# Reviewing an antibody Fv against a phosphotransferase EIIB domain

The target is a phosphotransferase system EIIB component type 2/3 domain-containing protein from Erysipelotrichaceae.

Target sequence: MKKIILLCIHGMSAHLIAQKLQEALPETEIISMGIEQLAINDEISQILLAPQIRYCENELKNTYPNILIQVISMDNYASMDVMGIIEECKI

Starting Fv: VH: QVQLVQSGAELKKPGASVKLSCKASGYTFEEYIMSWVKQATGQGLEWIGEILLRINFTYYNEKFKGRATLTADKSTSTAYMELRSLRSEDSAVYFCARSKSGIGLDIWGTGTTVTVSS VL: DIQMTQSPSSLSASVGDRVTITCKASDHVLIDLAWYQQKPGQAPRLLISGASILETGVPSRFSGSGTGKDYTLTISSLQPEDFATYYCQQSFDAPETFGGGTKVEIK

A model of the two together, with the target as the first chain:
Amino acid sequence: MKKIILLCIHGMSAHLIAQKLQEALPETEIISMGIEQLAINDEISQILLAPQIRYCENELKNTYPNILIQVISMDNYASMDVMGIIEECKI
Amino acid sequence: QVQLVQSGAELKKPGASVKLSCKASGYTFEEYIMSWVKQATGQGLEWIGEILLRINFTYYNEKFKGRATLTADKSTSTAYMELRSLRSEDSAVYFCARSKSGIGLDIWGTGTTVTVSS
Amino acid sequence: DIQMTQSPSSLSASVGDRVTITCKASDHVLIDLAWYQQKPGQAPRLLISGASILETGVPSRFSGSGTGKDYTLTISSLQPEDFATYYCQQSFDAPETFGGGTKVEIK
Repeated sequence: MKKIILLCIHGMSAHLIAQKLQEALPETEIISMGIEQLAINDEISQILLAPQIRYCENELKNTYPNILIQVISMDNYASMDVMGIIEECKI
Repeated sequence: QVQLVQSGAELKKPGASVKLSCKASGYTFEEYIMSWVKQATGQGLEWIGEILLRINFTYYNEKFKGRATLTADKSTSTAYMELRSLRSEDSAVYFCARSKSGIGLDIWGTGTTVTVSS
Repeated sequence: DIQMTQSPSSLSASVGDRVTITCKASDHVLIDLAWYQQKPGQAPRLLISGASILETGVPSRFSGSGTGKDYTLTISSLQPEDFATYYCQQSFDAPETFGGGTKVEIK
């Protein structure tokens, strides 16, 4: 079972995106989580960064070098383009 | 009780620096994000930046780039903002405020008035 | 940067009136919008997160709605303690930005 974290910092938009991703990927567990609550375990295959925390990409890659970390583009995020996010982030 | 207690008023000359403190109590300091907000007299609110305590990372509004430094001391649950090369337009009340995902700035400090006069 | 245009800049109203304040973003903010109340000499107080979620302890006469670029704060029946300045704030993309404020005054 594939588990993916959608990591955010503010607001509720990441919850909306995570819900849409979960609907499109019924065999994958999609977990939205704030960066202040980040908890990593061995089951996590990928972290998607909401575009509003894209400035944290390098720091997070340094902290978690063994996890695939990818930023969702602002265009795909703002339009809630779930299939675009899946292609872009190679889910 | 959850509260943010800020340091007292500051009177500075142009070109000086100021370092403001914001002591948190009543909650787990590193489980929240700390932001700093400026309000000049009779003006609106302007975001200065934030410190992400979980990963010890800072991000700044470009308007304050190079002049503002956000730090924190987790052992004392205290956030700091240093503003360098002060100008008259830096005269304002400065607030610290916490947030986390899904919730806006839910607790604000009392504010620190900084006055920059020649 | 995403700019928030708040209107009106001020309004006069009587106790019991229905008050509506709007906030328009220069780009999509996808419900990452908060509303604050500020009285003179005080820090702002969070009223609403996520465009529509009322914060604990905030009276139910306050409500928020909107999506995309257009957001509204409504006070269904204005009370004496509601005379204040109100601000919206987007947290969709840094730098986080506030609207210019709406001063609600007694008529």

The starting design sits around the target's I9–G11 loop. VH S101 and G102 hydrogen-bond to its backbone, while VH E50 and VL E96 bond to target H10. CDR-H2 covers target I35, E36 and Y55. Opposite, VL D32 bonds to target M12 and S13, VL F92 rests on target M74, Y77 and A78, and VL D93 forms a salt bridge with target R54.

All structures and outcomes here are computed, not measured. Numbering is sequential along each chain, and each candidate is compared with the parent, the best design so far.

## 1. Edits in CDR-H3 and CDR-L1

In the VH G102K + VL D32R variant, the predicted hold on the target is far weaker. No reliable pose emerges. In the parent, VH G102 bonds to target G11, and VL D32 to the backbone of target M12 and S13. Arginine cannot replace aspartate as a hydrogen-bond acceptor, a plausible cause, though either edit could be responsible.

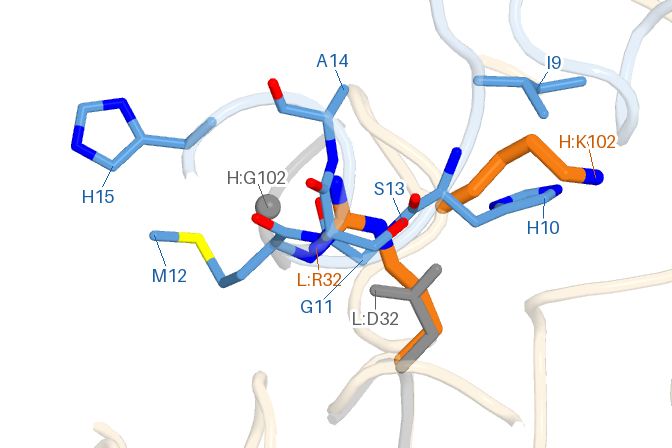
VL D32R and VH G102K, laid onto the parent's pose near target I9–H15, with old side chains gray, new ones orange and target residues blue. Each close-up shows one of several predicted models, with close polar atoms joined by dashes; some don't hold up in repeat predictions, and the text doesn't count them.

## 2. Edits in CDR-H2, CDR-H3 and CDR-L3

With VH F57L + VH S101P + VL F92R, predicted affinity falls sharply, and the pose is again unresolved. Proline lacks the hydroxyl and backbone NH available to VH S101 for bonding around target I9, G34 and E36. Aromatic rings also disappear from target Y55 and Y77. Any of these losses might matter.

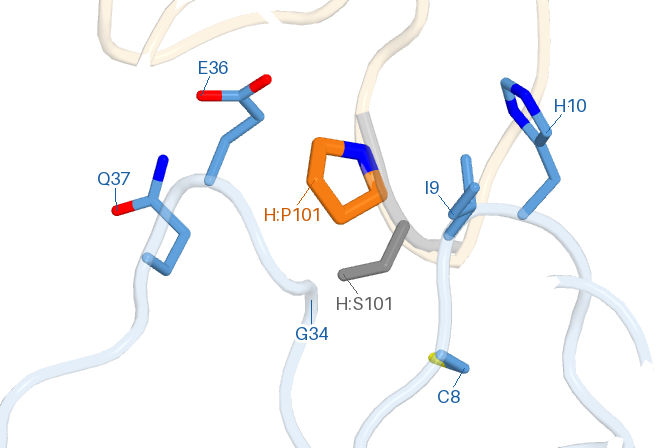
VH S101P near target C8–H10, G34 and E36.

## 3. Edits in CDR-H3 and CDR-L1

VH K100S + VL I31P is predicted to impair binding. VH S100 still touches target E36, but VL P31 keeps only target L16, losing M12. VH S101 also drops its bond to target G34. Thinner hydrophobic cover may contribute.

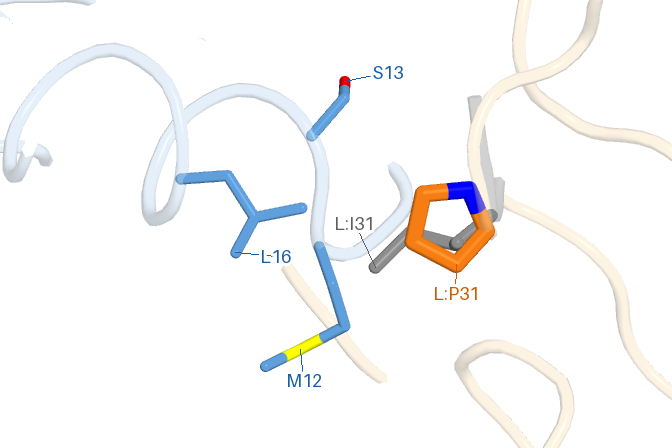
VL I31P beside target M12, S13 and L16.

## 4. Edits in CDR-H1 and CDR-L3

In the VH I33W + VL F92I variant, the modelled hold is weaker. Tryptophan adds target I35 to its contacts, but VH L52 loses target I9, suggesting crowding. The smaller VL I92 retains target M74 and Y77 without reaching A78.

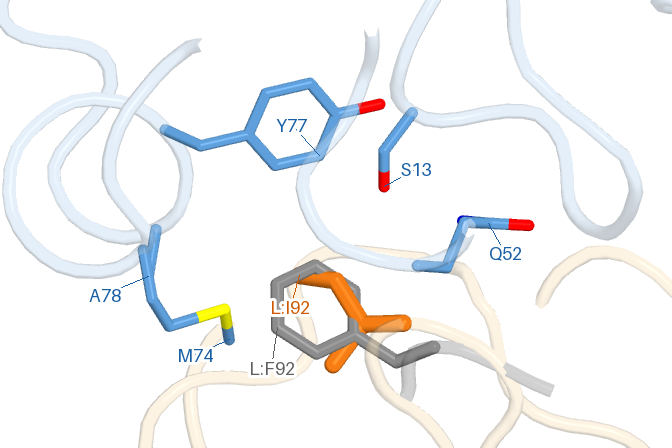
VL F92I beside target M74, Y77 and A78.

## 5. Edits in CDR-H2, CDR-H3 and CDR-L2

With VH Y59M + VH S99N + VL I53N, predicted affinity falls. VH N99 gains a hydrogen bond to target H10, but VH M59 and VL N53 only graze target Y55 and M12, where their predecessors pack. VH E50 also loses its bond to target Y55. The new bond apparently cannot compensate.

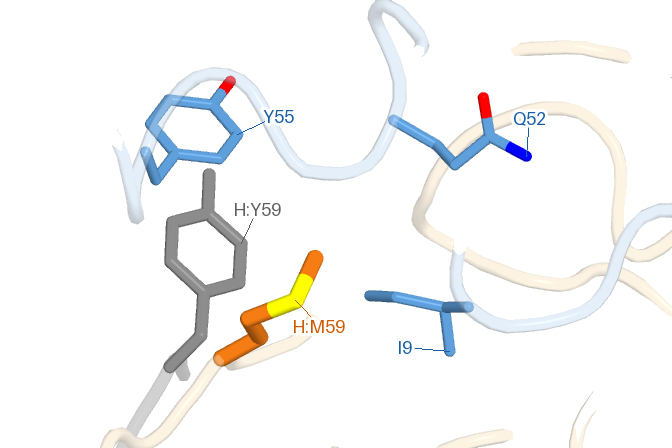
VH Y59M near target I9, Q52 and Y55.

## 6. Edits in CDR-H3 and CDR-L3

VH G102F + VL E96L is predicted to improve binding, and this candidate becomes the parent. Phenylalanine trades glycine's backbone bond to target G11 for packing against C8, M12, H15 and M33. VL L96 still lies against target H10, without glutamate's hydrogen bond. Filling a largely nonpolar patch and removing a charge from the interface could both help.

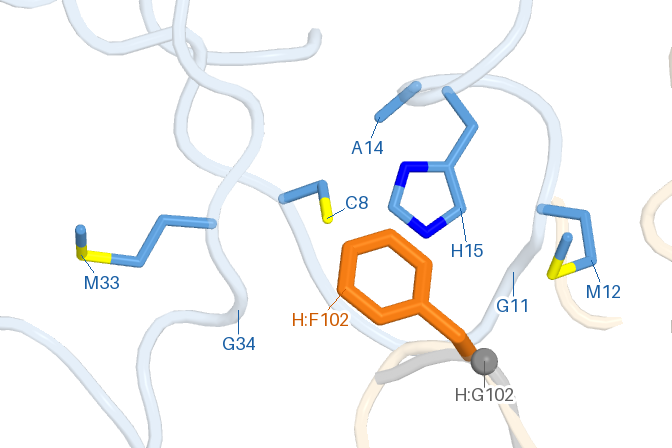
VH G102F among target C8, M12, H15 and M33.

## 7. Edits in CDR-H2, CDR-H3 and CDR-L3

In the VH R54K + VH F102G + VL S91I variant, the predicted hold is weaker. VH G102 and VL I91 both make backbone bonds to target G11, but the ring's packing is gone. Lysine also loses arginine's bond to the target E36 backbone. The added bonds seem a poor exchange.

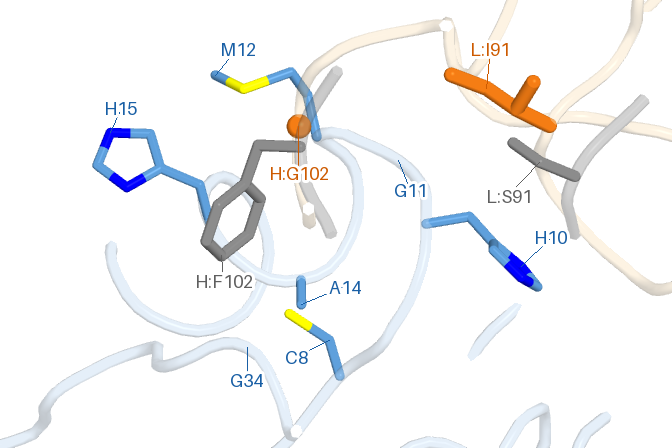
VH F102G and VL S91I around target H10, G11, M12 and H15.

## 8. Edits in CDR-H2 and CDR-H3

With VH L52I + VH T58K + VH S101T, predicted affinity rises, and all three edits carry forward. Threonine preserves serine's bonds to target C8, H10, G11 and E36 and adds packing on G34, plausibly through its extra methyl group. VH I52 keeps target I9 and I35, while VH position 58 makes no lasting contact either way. Their separate contributions are unknown.

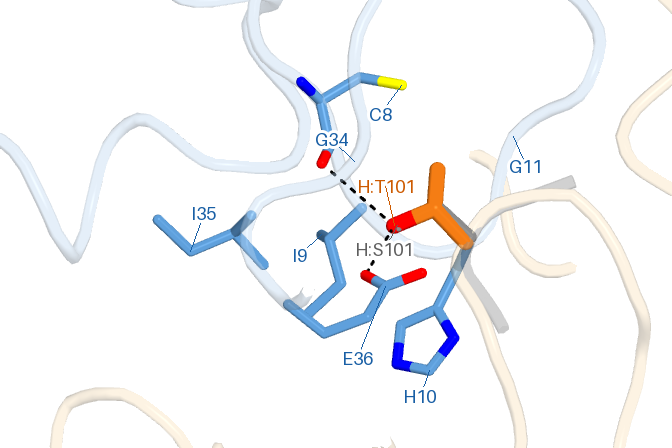
VH S101T between target C8–G11 and G34–E36.

## 9. Edits in CDR-H3

VH T101E + VH F102G is predicted to impair binding. Glutamate reaches target H15 but loses threonine's side-chain bonds to target C8 and E36, and brings a negative charge near the latter. Glycine again exchanges ring packing for backbone bonds. Both changes probably cost something.

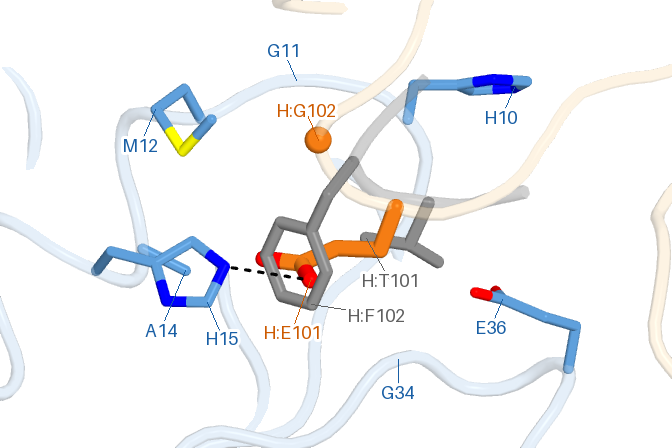
VH T101E and F102G near target H10, G11, H15 and E36.

## 10. Edits in CDR-H2 and CDR-L3

In the VH I55F + VL A94I variant, the modelled hold is stronger, making it the new parent. VH F55 extends from target I35 to L38. VL I94 packs against target R54 and Y55, where alanine only brushes Y55. VH F57 shifts from target Y55 toward I35 and L60. Broader hydrophobic cover likely explains the gain.

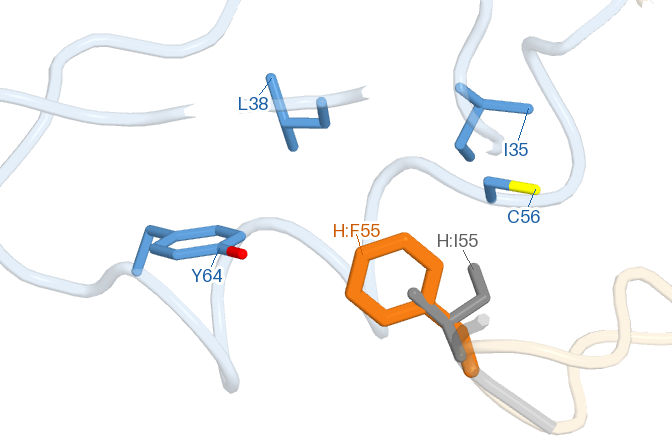
VH I55F beside target I35, L38 and Y64.

## 11. Edits in CDR-H2 and CDR-H3

With VH Y59R + VH F102L, predicted affinity falls. Arginine still rests on target Y55, but leucine keeps only target M12 from the ring's patch. VH T101 also loses bonds to target C8 and H10. Hydrophobicity alone seems insufficient at VH 102, though the arginine may share the blame.

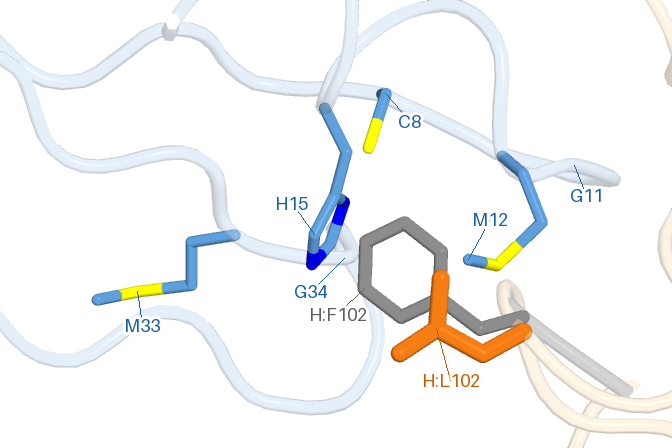
VH F102L near target C8, M12, H15 and M33.

## 12. Edits in CDR-H2 and CDR-L2

VH F55Y + VL I53M is predicted to make little difference, so the parent stays. Tyrosine keeps target I35 and swaps L38 for packing and a hydrogen bond with Y64. Methionine makes fuller contact with target M12. These gains bring no evident net benefit.

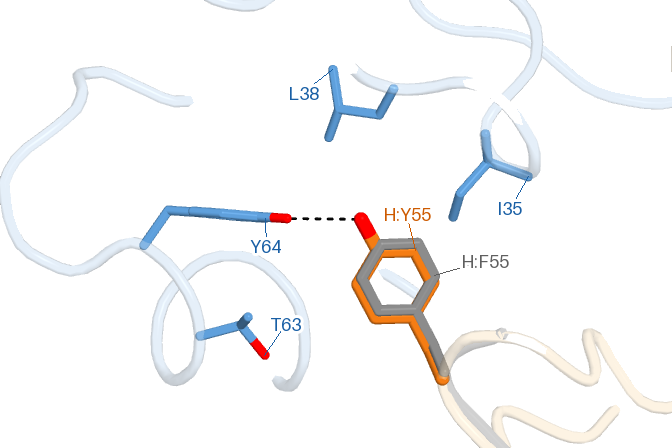
VH F55Y near target I35, L38 and Y64.

## 13. Edits in CDR-H1 and CDR-H3

In the VH E31K + VH K100S variant, the predicted hold is essentially unchanged, and neither edit is kept. VH 31 only skims target E36 with either charge, and VH S100 largely withdraws from it. This tolerance points toward VL I31P as the cost in candidate 3, although the parents differ.

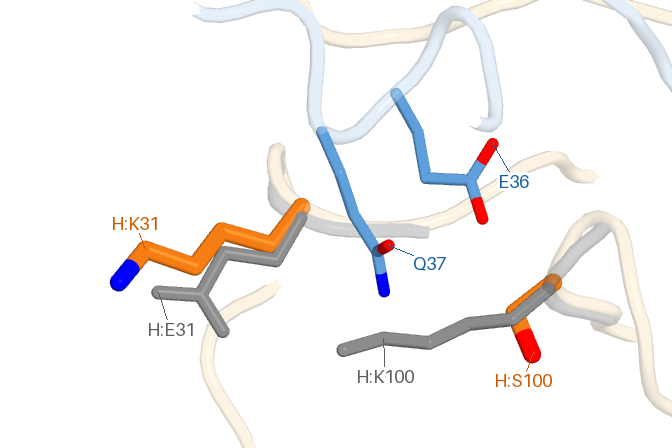
VH K100S and E31K near target E36 and Q37.

## 14. Edits in CDR-H2

With VH R54L + VH F55H, predicted affinity falls. Leucine cannot make arginine's bond to the backbone of target L38. Histidine keeps target I35 and L38 and bonds to the I35 backbone, but may be too polar for this surface. VH F57 also loses target I35.

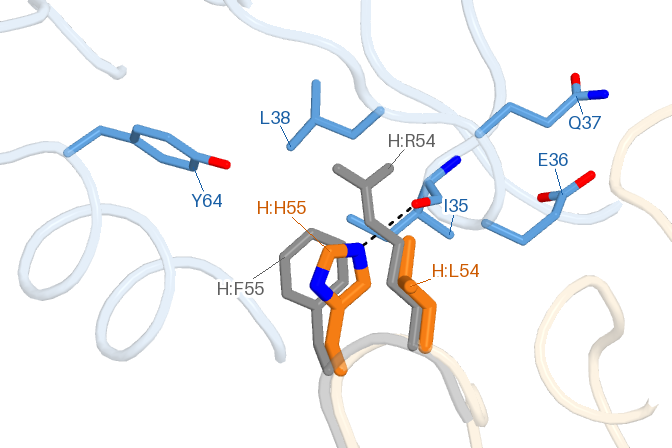
VH F55H and R54L beside target I35–L38.

## 15. Edits in CDR-H2 and CDR-L3

VH R54L + VL L96F is predicted to impair binding. VH L54 rests on target E36, again without the L38 bond. VL F96 packs on target H10 as leucine does, while VH E50 and T101 lose bonds to target Y55 and C8. The recurring R54L is suspect, but is never tested alone.

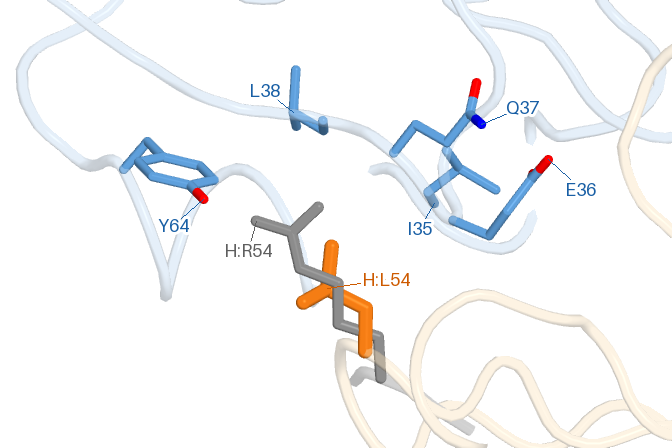
VH R54L near target E36, Q37 and L38.

## What the predictions favor

The best design is candidate 10, carrying VH L52I + I55F + T58K + S101T + G102F and VL A94I + E96L. Its interface is confidently modelled, and its predicted binding is far better than the starting design's.

Final Fv: VH: QVQLVQSGAELKKPGASVKLSCKASGYTFEEYIMSWVKQATGQGLEWIGEIILRFNFKYYNEKFKGRATLTADKSTSTAYMELRSLRSEDSAVYFCARSKTFIGLDIWGTGTTVTVSS VL: DIQMTQSPSSLSASVGDRVTITCKASDHVLIDLAWYQQKPGQAPRLLISGASILETGVPSRFSGSGTGKDYTLTISSLQPEDFATYYCQQSFDIPLTFGGGTKVEIK

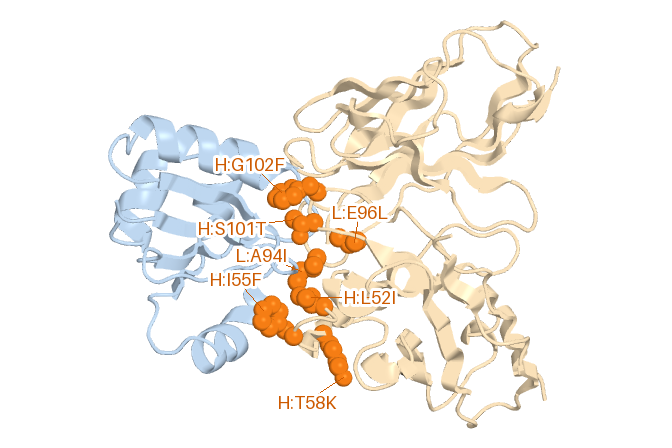
The final complex, with the target pale blue, the binder pale orange and side chains that differ from the start as orange spheres.

The predictions favor a polar core flanked by hydrophobic packing, though every edit is judged alongside others. The core uses a small hydroxyl residue at VH 101 between target C8–G11 and E36, with acidic VH E50 at target H10 and VL D32 at target M12 and S13. VH R54 bonds to target backbone, and VL D93 pairs with target R54.

Around this, the models prefer phenylalanine at VH 102 against target C8, M12, H15 and M33, and phenylalanine or tyrosine at VH 55 over target I35. They retain aromatic VL F92 on target M74, Y77 and A78, with aliphatic VL I31, I94 and L96 against target M12, Y55 and H10, respectively.

They argue against proline or glutamate at VH 101, reversing the charge of VL D32, shrinking VH F102, replacing VH R54, and giving up packing for an extra hydrogen bond.